Antibody Fv design against transcription-repair coupling factor

Target, transcription-repair coupling factor from Verrucomicrobiota: MLVHTVYFYLKPEISESEKAQFVKQVKTLEKIETVRSFYVGTPAATPDRPVIRKDYSVALTVVLDDLEGHDIYQVHQIHKDFIANNNHLWAEVVIYDAN

Starting Fv, numbered sequentially along each chain: VH: EVQLQESGPSLVKPSQTLSLTCSVTGDSESVGKLSWIRKFPGNKLEYMGYINSGGSTDYHPSLKSRISITRDTSKNQYYLQLNSVTTEDTATYYCASFRDGVWGAGTTVTVSS VL: DIVLTQSPATLSVTPGDSVSLSCRASQSVSFFLHWYQQKSHESPRLLIKYASKLLSGIPSRFSGSGSGTDFTLSINSVETEDFGMYFCQQLNYPPKTFGGGTKLEIK

In silico complex, binder last:
Amino acid sequence: MLVHTVYFYLKPEISESEKAQFVKQVKTLEKIETVRSFYVGTPAATPDRPVIRKDYSVALTVVLDDLEGHDIYQVHQIHKDFIANNNHLWAEVVIYDAN
Amino acid sequence: EVQLQESGPSLVKPSQTLSLTCSVTGDSESVGKLSWIRKFPGNKLEYMGYINSGGSTDYHPSLKSRISITRDTSKNQYYLQLNSVTTEDTATYYCASFRDGVWGAGTTVTVSS
Amino acid sequence: DIVLTQSPATLSVTPGDSVSLSCRASQSVSFFLHWYQQKSHESPRLLIKYASKLLSGIPSRFSGSGSGTDFTLSINSVETEDFGMYFCQQLNYPPKTFGGGTKLEIK
């Protein structure tokens, strides 16, 4: 399995309604056939601790079968459309891939 | 490996709800997404929708108002409901895992008075 | 919706012949095209995924080629167990769609 974890840092001028719409767009990525498990959320209300990062806007975790499944996910039209339609919304994206 | 099998009534009257069950055996935790497909008389295949491991669904736009896909993880079963059926819903219904390339045997449903 | 047009609708052959089945998409599906076989009284069986990747356990006489809008399933030296229906499916853009099928029959 490959766990693809993405943290989106949206631009500060993005409204809460625009952020909600962005989350709906992120959810479309789940439709890609190589996605095993899919979770999207915003910073949880866990107690503050120095090691806990809550400065991101939206977190995405995608579980894929393997590197081939990741490559298929990356080039799928749904993923291309997601990037093209939404890349203007974020200031930074941080990705952690583990297997 | 995963095995899928559909079950349910073979005859449904117009305006009623079609209800089918997909039973999953083998490595059921690997299914990920469980899809429903139907094959009409004349061999036309139509993708209907899926339910994922977290319970979220995605439906074909033409069916969205009438379809419900659900699951019971404790029974390893998945369910299709299609409301307000007409004779045009007569088809062989399949459940499938596209990722695994596995389809059930199919169950033929006739919608007739 | 992306329309997949399969040709010919029926292909009559003698065992040992080599054949090619066509699937044409109404717009590019990149390599996101699968090929299925459905024999009489059986469920569909995935043969080839992503245009050209032969599944484990499928005989090497099957192969797939193409990308974009034009795809081919080839069977080198057809065997008697190969007769049945063949469908293509695109998975590049929702909704997922299937071709109308090609019937491969003896003679």

All structures and binding effects here are model predictions, and experiments might show otherwise.

Step 1. If we introduce heavy-chain G32Y+K33R and light-chain L91S, we see much tighter predicted binding than at the start. Heavy-chain Y32 lies against target R36, which glycine hardly reached. Heavy-chain R33 keeps the salt bridge to target E30 and hydrogen-bonds to the backbone of target E30 and K31. In CDR-L3, S91 offers target E33 a hydrogen bond where leucine only packed. Any of these could contribute, and the variant becomes the reference.

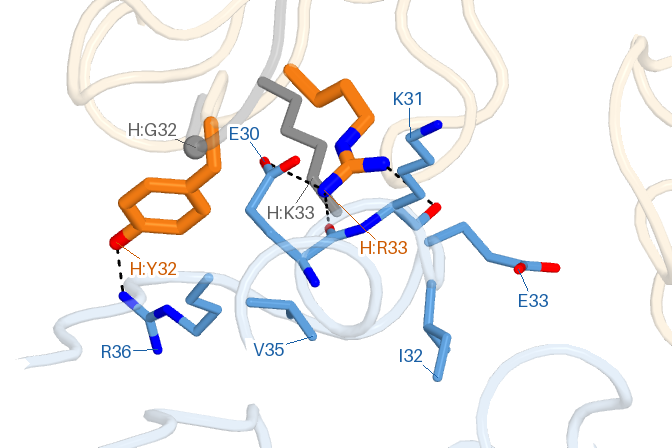
Heavy-chain K33R and G32Y beside target E30, K31 and R36, with old side chains gray, new ones orange and target residues blue. These views use one predicted model apiece and draw its polar contacts as dashes; some don't hold up in repeat predictions, and the text doesn't count them.

Step 2. For the heavy-chain Y32K+R33K and light-chain Y93F variant, predicted binding strength shrinks sharply. Heavy-chain K32 still meets target R36, but puts a positive charge beside another. Heavy-chain K33 keeps the bridge to target E30 while losing the backbone bond to target K31. Light-chain F93 rests on target Q77 as tyrosine did, so the CDR-H1 changes are the likelier cause.

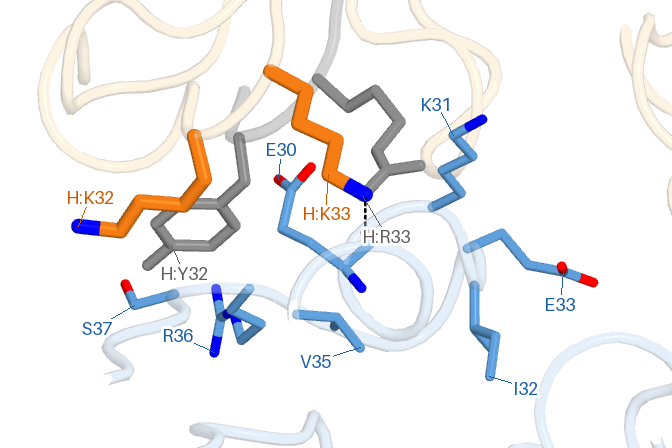
Heavy-chain R33K and Y32K with target E30, K31 and R36.

Step 3. The heavy-chain R33E+F98R and light-chain N92Q variant's modelled grip is far looser than the reference's. Heavy-chain E33 has no stable contact, plausibly because an acid suits neither target E30 nor the nearby backbone carbonyls. Heavy-chain R98 adds a bond to the backbone of target E33, while light-chain Q92 loses the backbone bond to target H76.

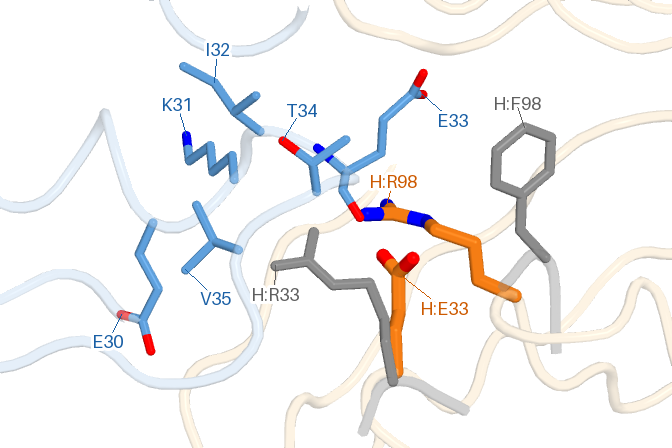
Heavy-chain R33E and F98R with target E30, K31 and E33.

Step 4. My prediction is that heavy-chain Y50R and light-chain Y93K+P94L greatly weaken binding. Heavy-chain R50 leaves target E30 for target K31, bonding to its backbone, and heavy-chain R33 loses its salt bridge. Light-chain K93 stays on target Q77, while L94 shifts from target I78 to K31. Adding positive charge near that target lysine may be costly.

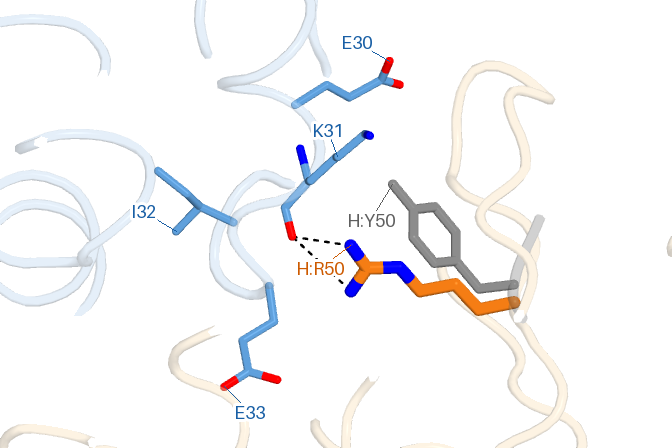
Heavy-chain Y50R with target E30 and K31.

Step 5. Carrying heavy-chain R33I+F98H and light-chain F32Y, the binder is severely impaired in predicted binding relative to the reference. The model cannot place it reliably, so the new contacts are unknown. Isoleucine cannot repeat the polar bonds of heavy-chain R33, and the other mutations alter rings that rested on target E33 and on target I72, V75 and H76.

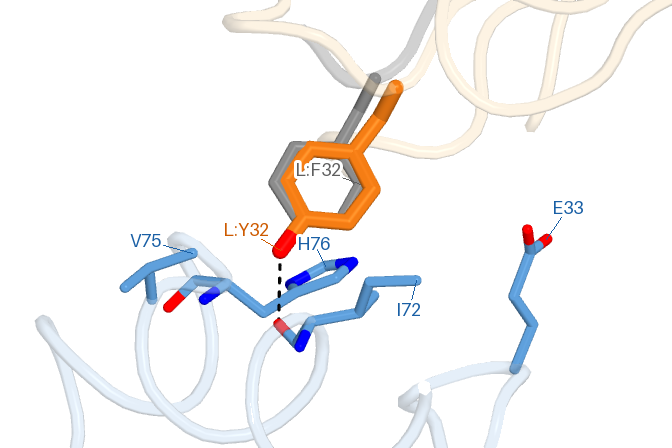
Light-chain F32Y with target I72, V75 and H76.

Step 6. Carrying heavy-chain F98N+R99G and light-chain F31I, the binder is expected to attach less firmly. CDR-H3 gives up its packing on target E33 and its salt bridge to target D65. Light-chain I31 only grazes target I72, where phenylalanine covered I72 and V75. A new bridge from light-chain K49 to target E33 apparently does not compensate.

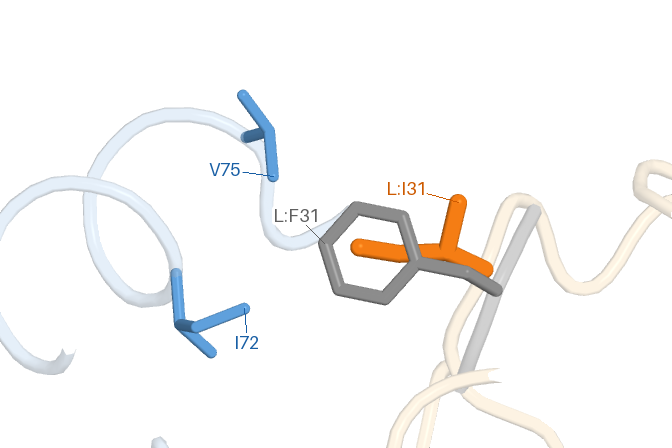
Light-chain F31I with target I72 and V75.

Step 7. If we introduce heavy-chain R33I and light-chain F31V+Y93R, we see looser predicted binding. Heavy-chain I33 leans on target E33, but its hydrocarbon side chain cannot bond to target E30 or the neighbouring backbone. Light-chain V31 falls out of contact. Light-chain R93 gains a salt bridge to target D81, which seems insufficient to offset the losses.

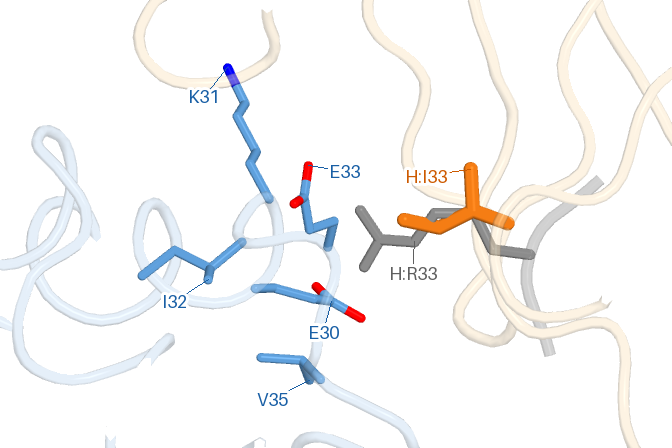
Heavy-chain R33I with target E30, K31 and E33.

Step 8. For the heavy-chain R99K+D100G and light-chain F31I variant, computed binding strength drops. Heavy-chain K99 behaves like arginine, bridging to target D65 while sitting near the like-charged target R36. Heavy-chain position 100 has no lasting contact either way, and light-chain I31 again just brushes target I72. These modest changes do not clearly explain the result, though glycine could make CDR-H3 more flexible.

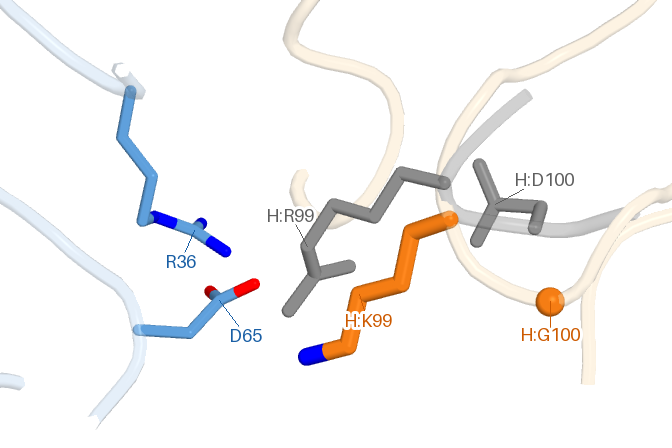
Heavy-chain R99K and D100G with target R36 and D65.

Step 9. The heavy-chain Y32L+Y50F and light-chain F32L variant's predicted hold is much looser than the reference's. Heavy-chain L32 still meets target R36, but without a flat ring to lay against the arginine. Heavy-chain F50, lacking a hydroxyl, moves from target E30 to K31. Light-chain L32 keeps target I72 and H76 but loses V75. Poorer coverage at the position 32 sites of both chains may contribute.

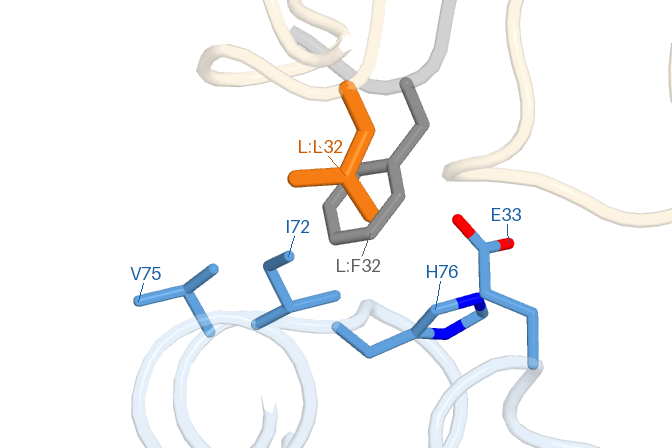
Light-chain F32L with target I72, V75 and H76.

Step 10. I expect heavy-chain Y32G+R33K and light-chain F31I to weaken binding greatly. CDR-H1 returns to its starting sequence: G32 scarcely reaches target R36, and K33 resumes its original bonds to target E30 and I32. Light-chain I31 makes little contact. Light-chain S91 is still present, which suggests that the heavy-chain pair mattered in step 1, although F31I confounds the comparison.

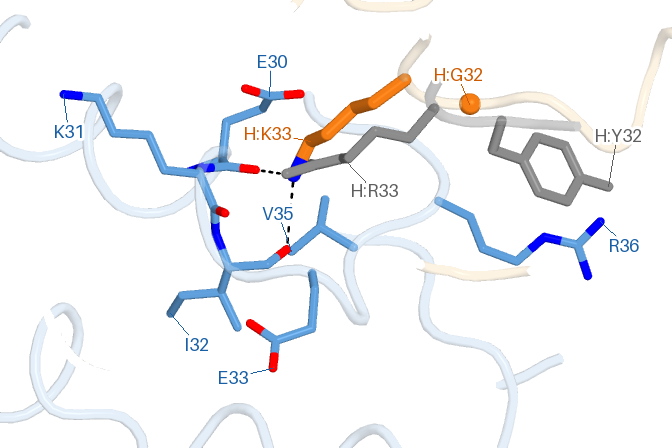
Heavy-chain R33K and Y32G with target E30, I32 and R36.

Step 11. Carrying heavy-chain S53A and light-chain F31W+S91P, the binder falls far below the reference in predicted binding. No dependable pose emerges. The mutations remove the hydroxyls through which heavy-chain S53 bonded to the backbone of target R36 and light-chain S91 to target E33. Proline could also distort CDR-L3, and tryptophan might crowd target I72 and V75.

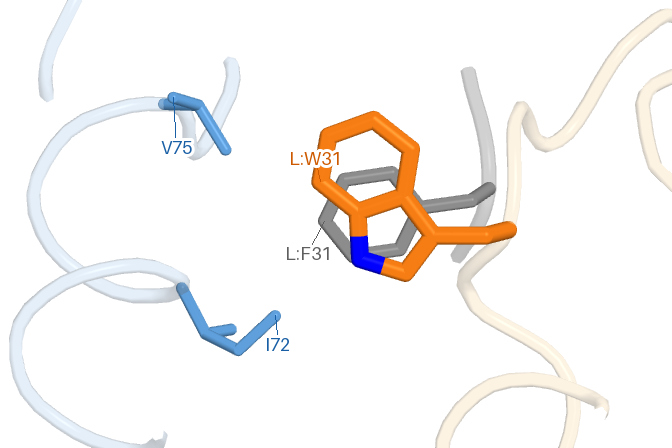
Light-chain F31W with target I72 and V75.

Step 12. Carrying heavy-chain Y50H and light-chain Y50I+S91Y, the binder is predicted to attach much less firmly. Its placement is too uncertain to read contacts from. In the reference, light-chain Y50 and S91 both hydrogen-bond to target E33. Isoleucine cannot do this, and tyrosine may be too long to replace serine. Heavy-chain H50 is also shorter than the tyrosine that reached target E30.

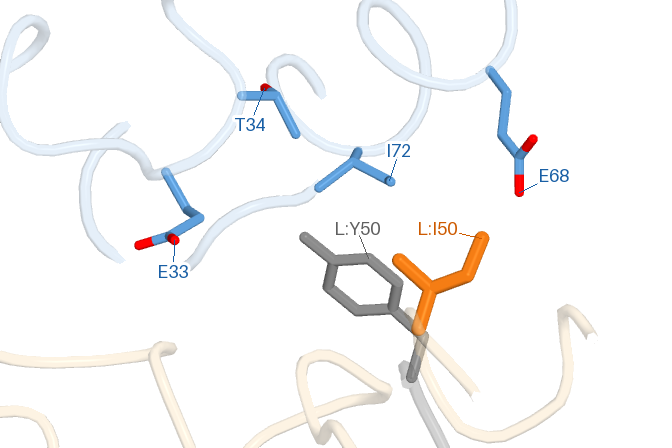
Light-chain Y50I with target E33 and I72.

Step 13. If we introduce heavy-chain Y32F+R33W+N52K, we see weaker modelled binding. F32 keeps a ring on target R36. W33 spreads over target K31, I32 and E33 but gives up arginine's polar bonds, while K52 bonds to the backbone of target E30 and V35. Extra packing at heavy-chain position 33 may be a poor substitute for hydrogen bonds.

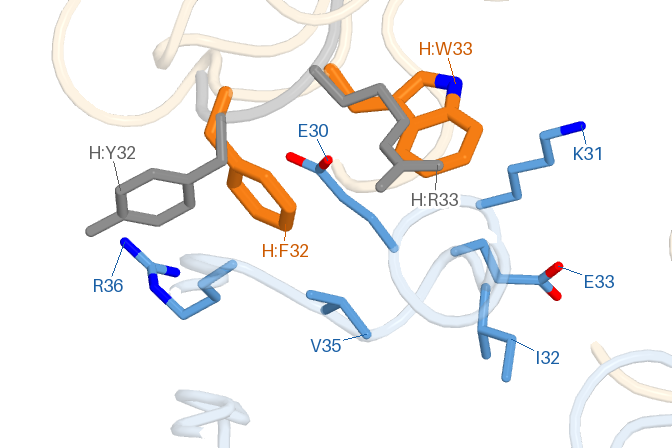
Heavy-chain R33W and Y32F with target K31, I32, E33 and R36.

Step 14. For the heavy-chain D58E and light-chain Y50F+N92G variant, predicted binding strength falls steeply. Heavy-chain E58 preserves the salt bridge to target K31. Light-chain F50 keeps its packing but loses the hydrogen bond to target E33, and G92 loses the bonds to target H76 and Q77. The light-chain losses look the likelier cause, though heavy-chain contacts with target E30 also weaken.

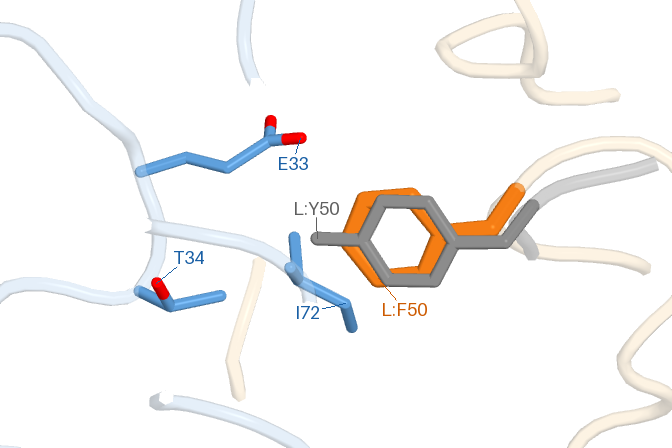
Light-chain Y50F with target E33 and I72.

Step 15. The heavy-chain R33Y+D58E and light-chain Y50S variant's computed grip is far looser than the reference's. The model settles on no trustworthy arrangement. Heavy-chain Y33 lacks arginine's charge and multiple donors, and light-chain S50 is probably too small to span target E33 and I72. Heavy-chain E58 kept its bridge in step 14, so it is less suspect.

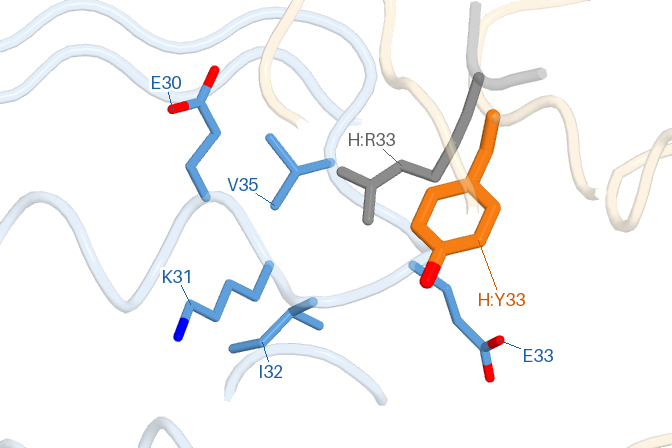
Heavy-chain R33Y with target E30, K31 and E33.

Step 16. My prediction is that heavy-chain E29I+F98T and light-chain F31M weaken binding. Heavy-chain position 29 stays clear of the target, and T98 loses the packing that phenylalanine made on target E33. Light-chain M31 reaches target I72 but not V75. As in step 6, a small polar residue at heavy-chain position 98 withdraws a contact, which may account for part of the decline.

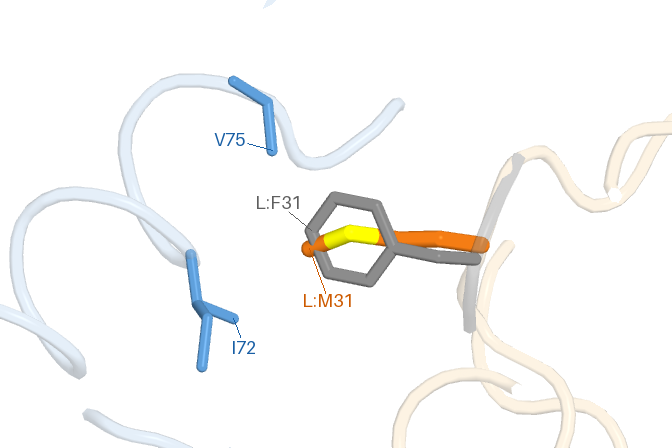
Light-chain F31M with target I72 and V75.

Step 17. Carrying light-chain F31I+P94L+K96A, the binder improves on the reference in predicted binding. In CDR-L3, L94 spans target K31 and I78, where proline met only I78, and N92 now packs on target Q77. Light-chain A96 replaces a lysine that hardly reached target E33, while I31 only grazes target V75. The gain may come from the broader CDR-L3 packing or from removing a poorly paired charge. Heavy-chain R33 loses its bridge to target E30 and heavy-chain Y50 lets go of it too, while heavy-chain S56 gains a hydrogen bond there. Similar losses accompanied several weaker variants, so they cannot by themselves explain those results. This variant becomes the reference.

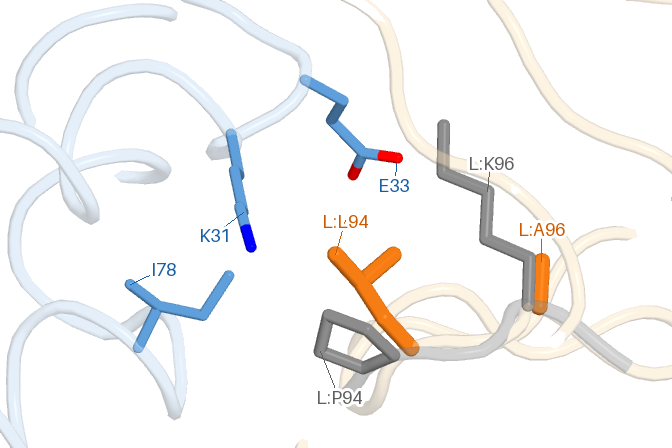
Light-chain P94L and K96A with target K31, E33 and I78.

The best design is the step 17 variant, which combines heavy-chain G32Y+K33R with light-chain F31I+L91S+P94L+K96A. Its modelled interface is confident, and its predicted binding is far stronger than at the start.

Final sequence: VH: EVQLQESGPSLVKPSQTLSLTCSVTGDSESVYRLSWIRKFPGNKLEYMGYINSGGSTDYHPSLKSRISITRDTSKNQYYLQLNSVTTEDTATYYCASFRDGVWGAGTTVTVSS VL: DIVLTQSPATLSVTPGDSVSLSCRASQSVSIFLHWYQQKSHESPRLLIKYASKLLSGIPSRFSGSGSGTDFTLSINSVETEDFGMYFCQQSNYLPATFGGGTKLEIK

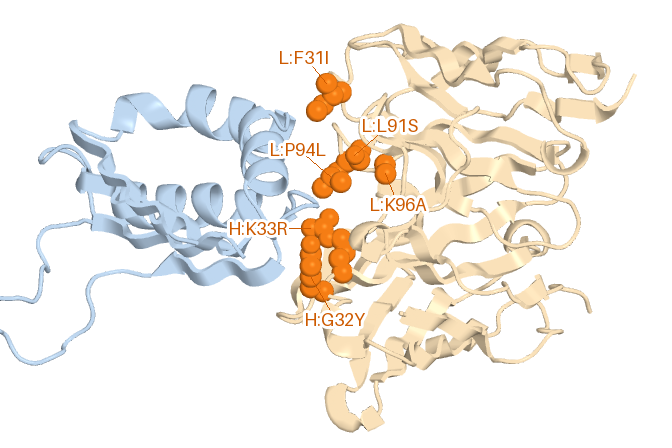
The final complex, with the target pale blue, the binder pale orange and side chains that differ from the start as orange spheres.

What the predictions favor for this target is a set of hydrogen-bond donors around target E30 to E33, flanked by packing. No mutation was tested alone, so each preference is an inference. Heavy-chain position 33 favors arginine, which in the final model bonds to the backbone of target E30, K31 and I32. Heavy-chain position 32 favors tyrosine, which covers target V35 and R36 and bonds to target D65. Small polar heavy-chain residues complete this side, with N52 and S56 on target E30 and S53 on the backbone of target R36.

Target E33 appears to want hydroxyls, supplied by light-chain Y50 and S91. The target's I72, V75 and H76 patch suits the ring of light-chain F32, while the neighbouring ring at position 31 is dispensable in the final combination. Light-chain N92 and Y93 hold target Q77, and hydrophobic L94 covers target K31 and I78. Complementary charges remain at heavy-chain D58 with target K31, heavy-chain R99 with target D65, and light-chain K53 with target E68.

The predictions argue against acidic or bulky uncharged replacements for heavy-chain R33, new positive charge beside target R36 or K31, small polar replacements for heavy-chain F98, and removing the hydroxyls that meet target E33. They do not reward salt bridges automatically, since several weaker variants gain one and the best design gives one up.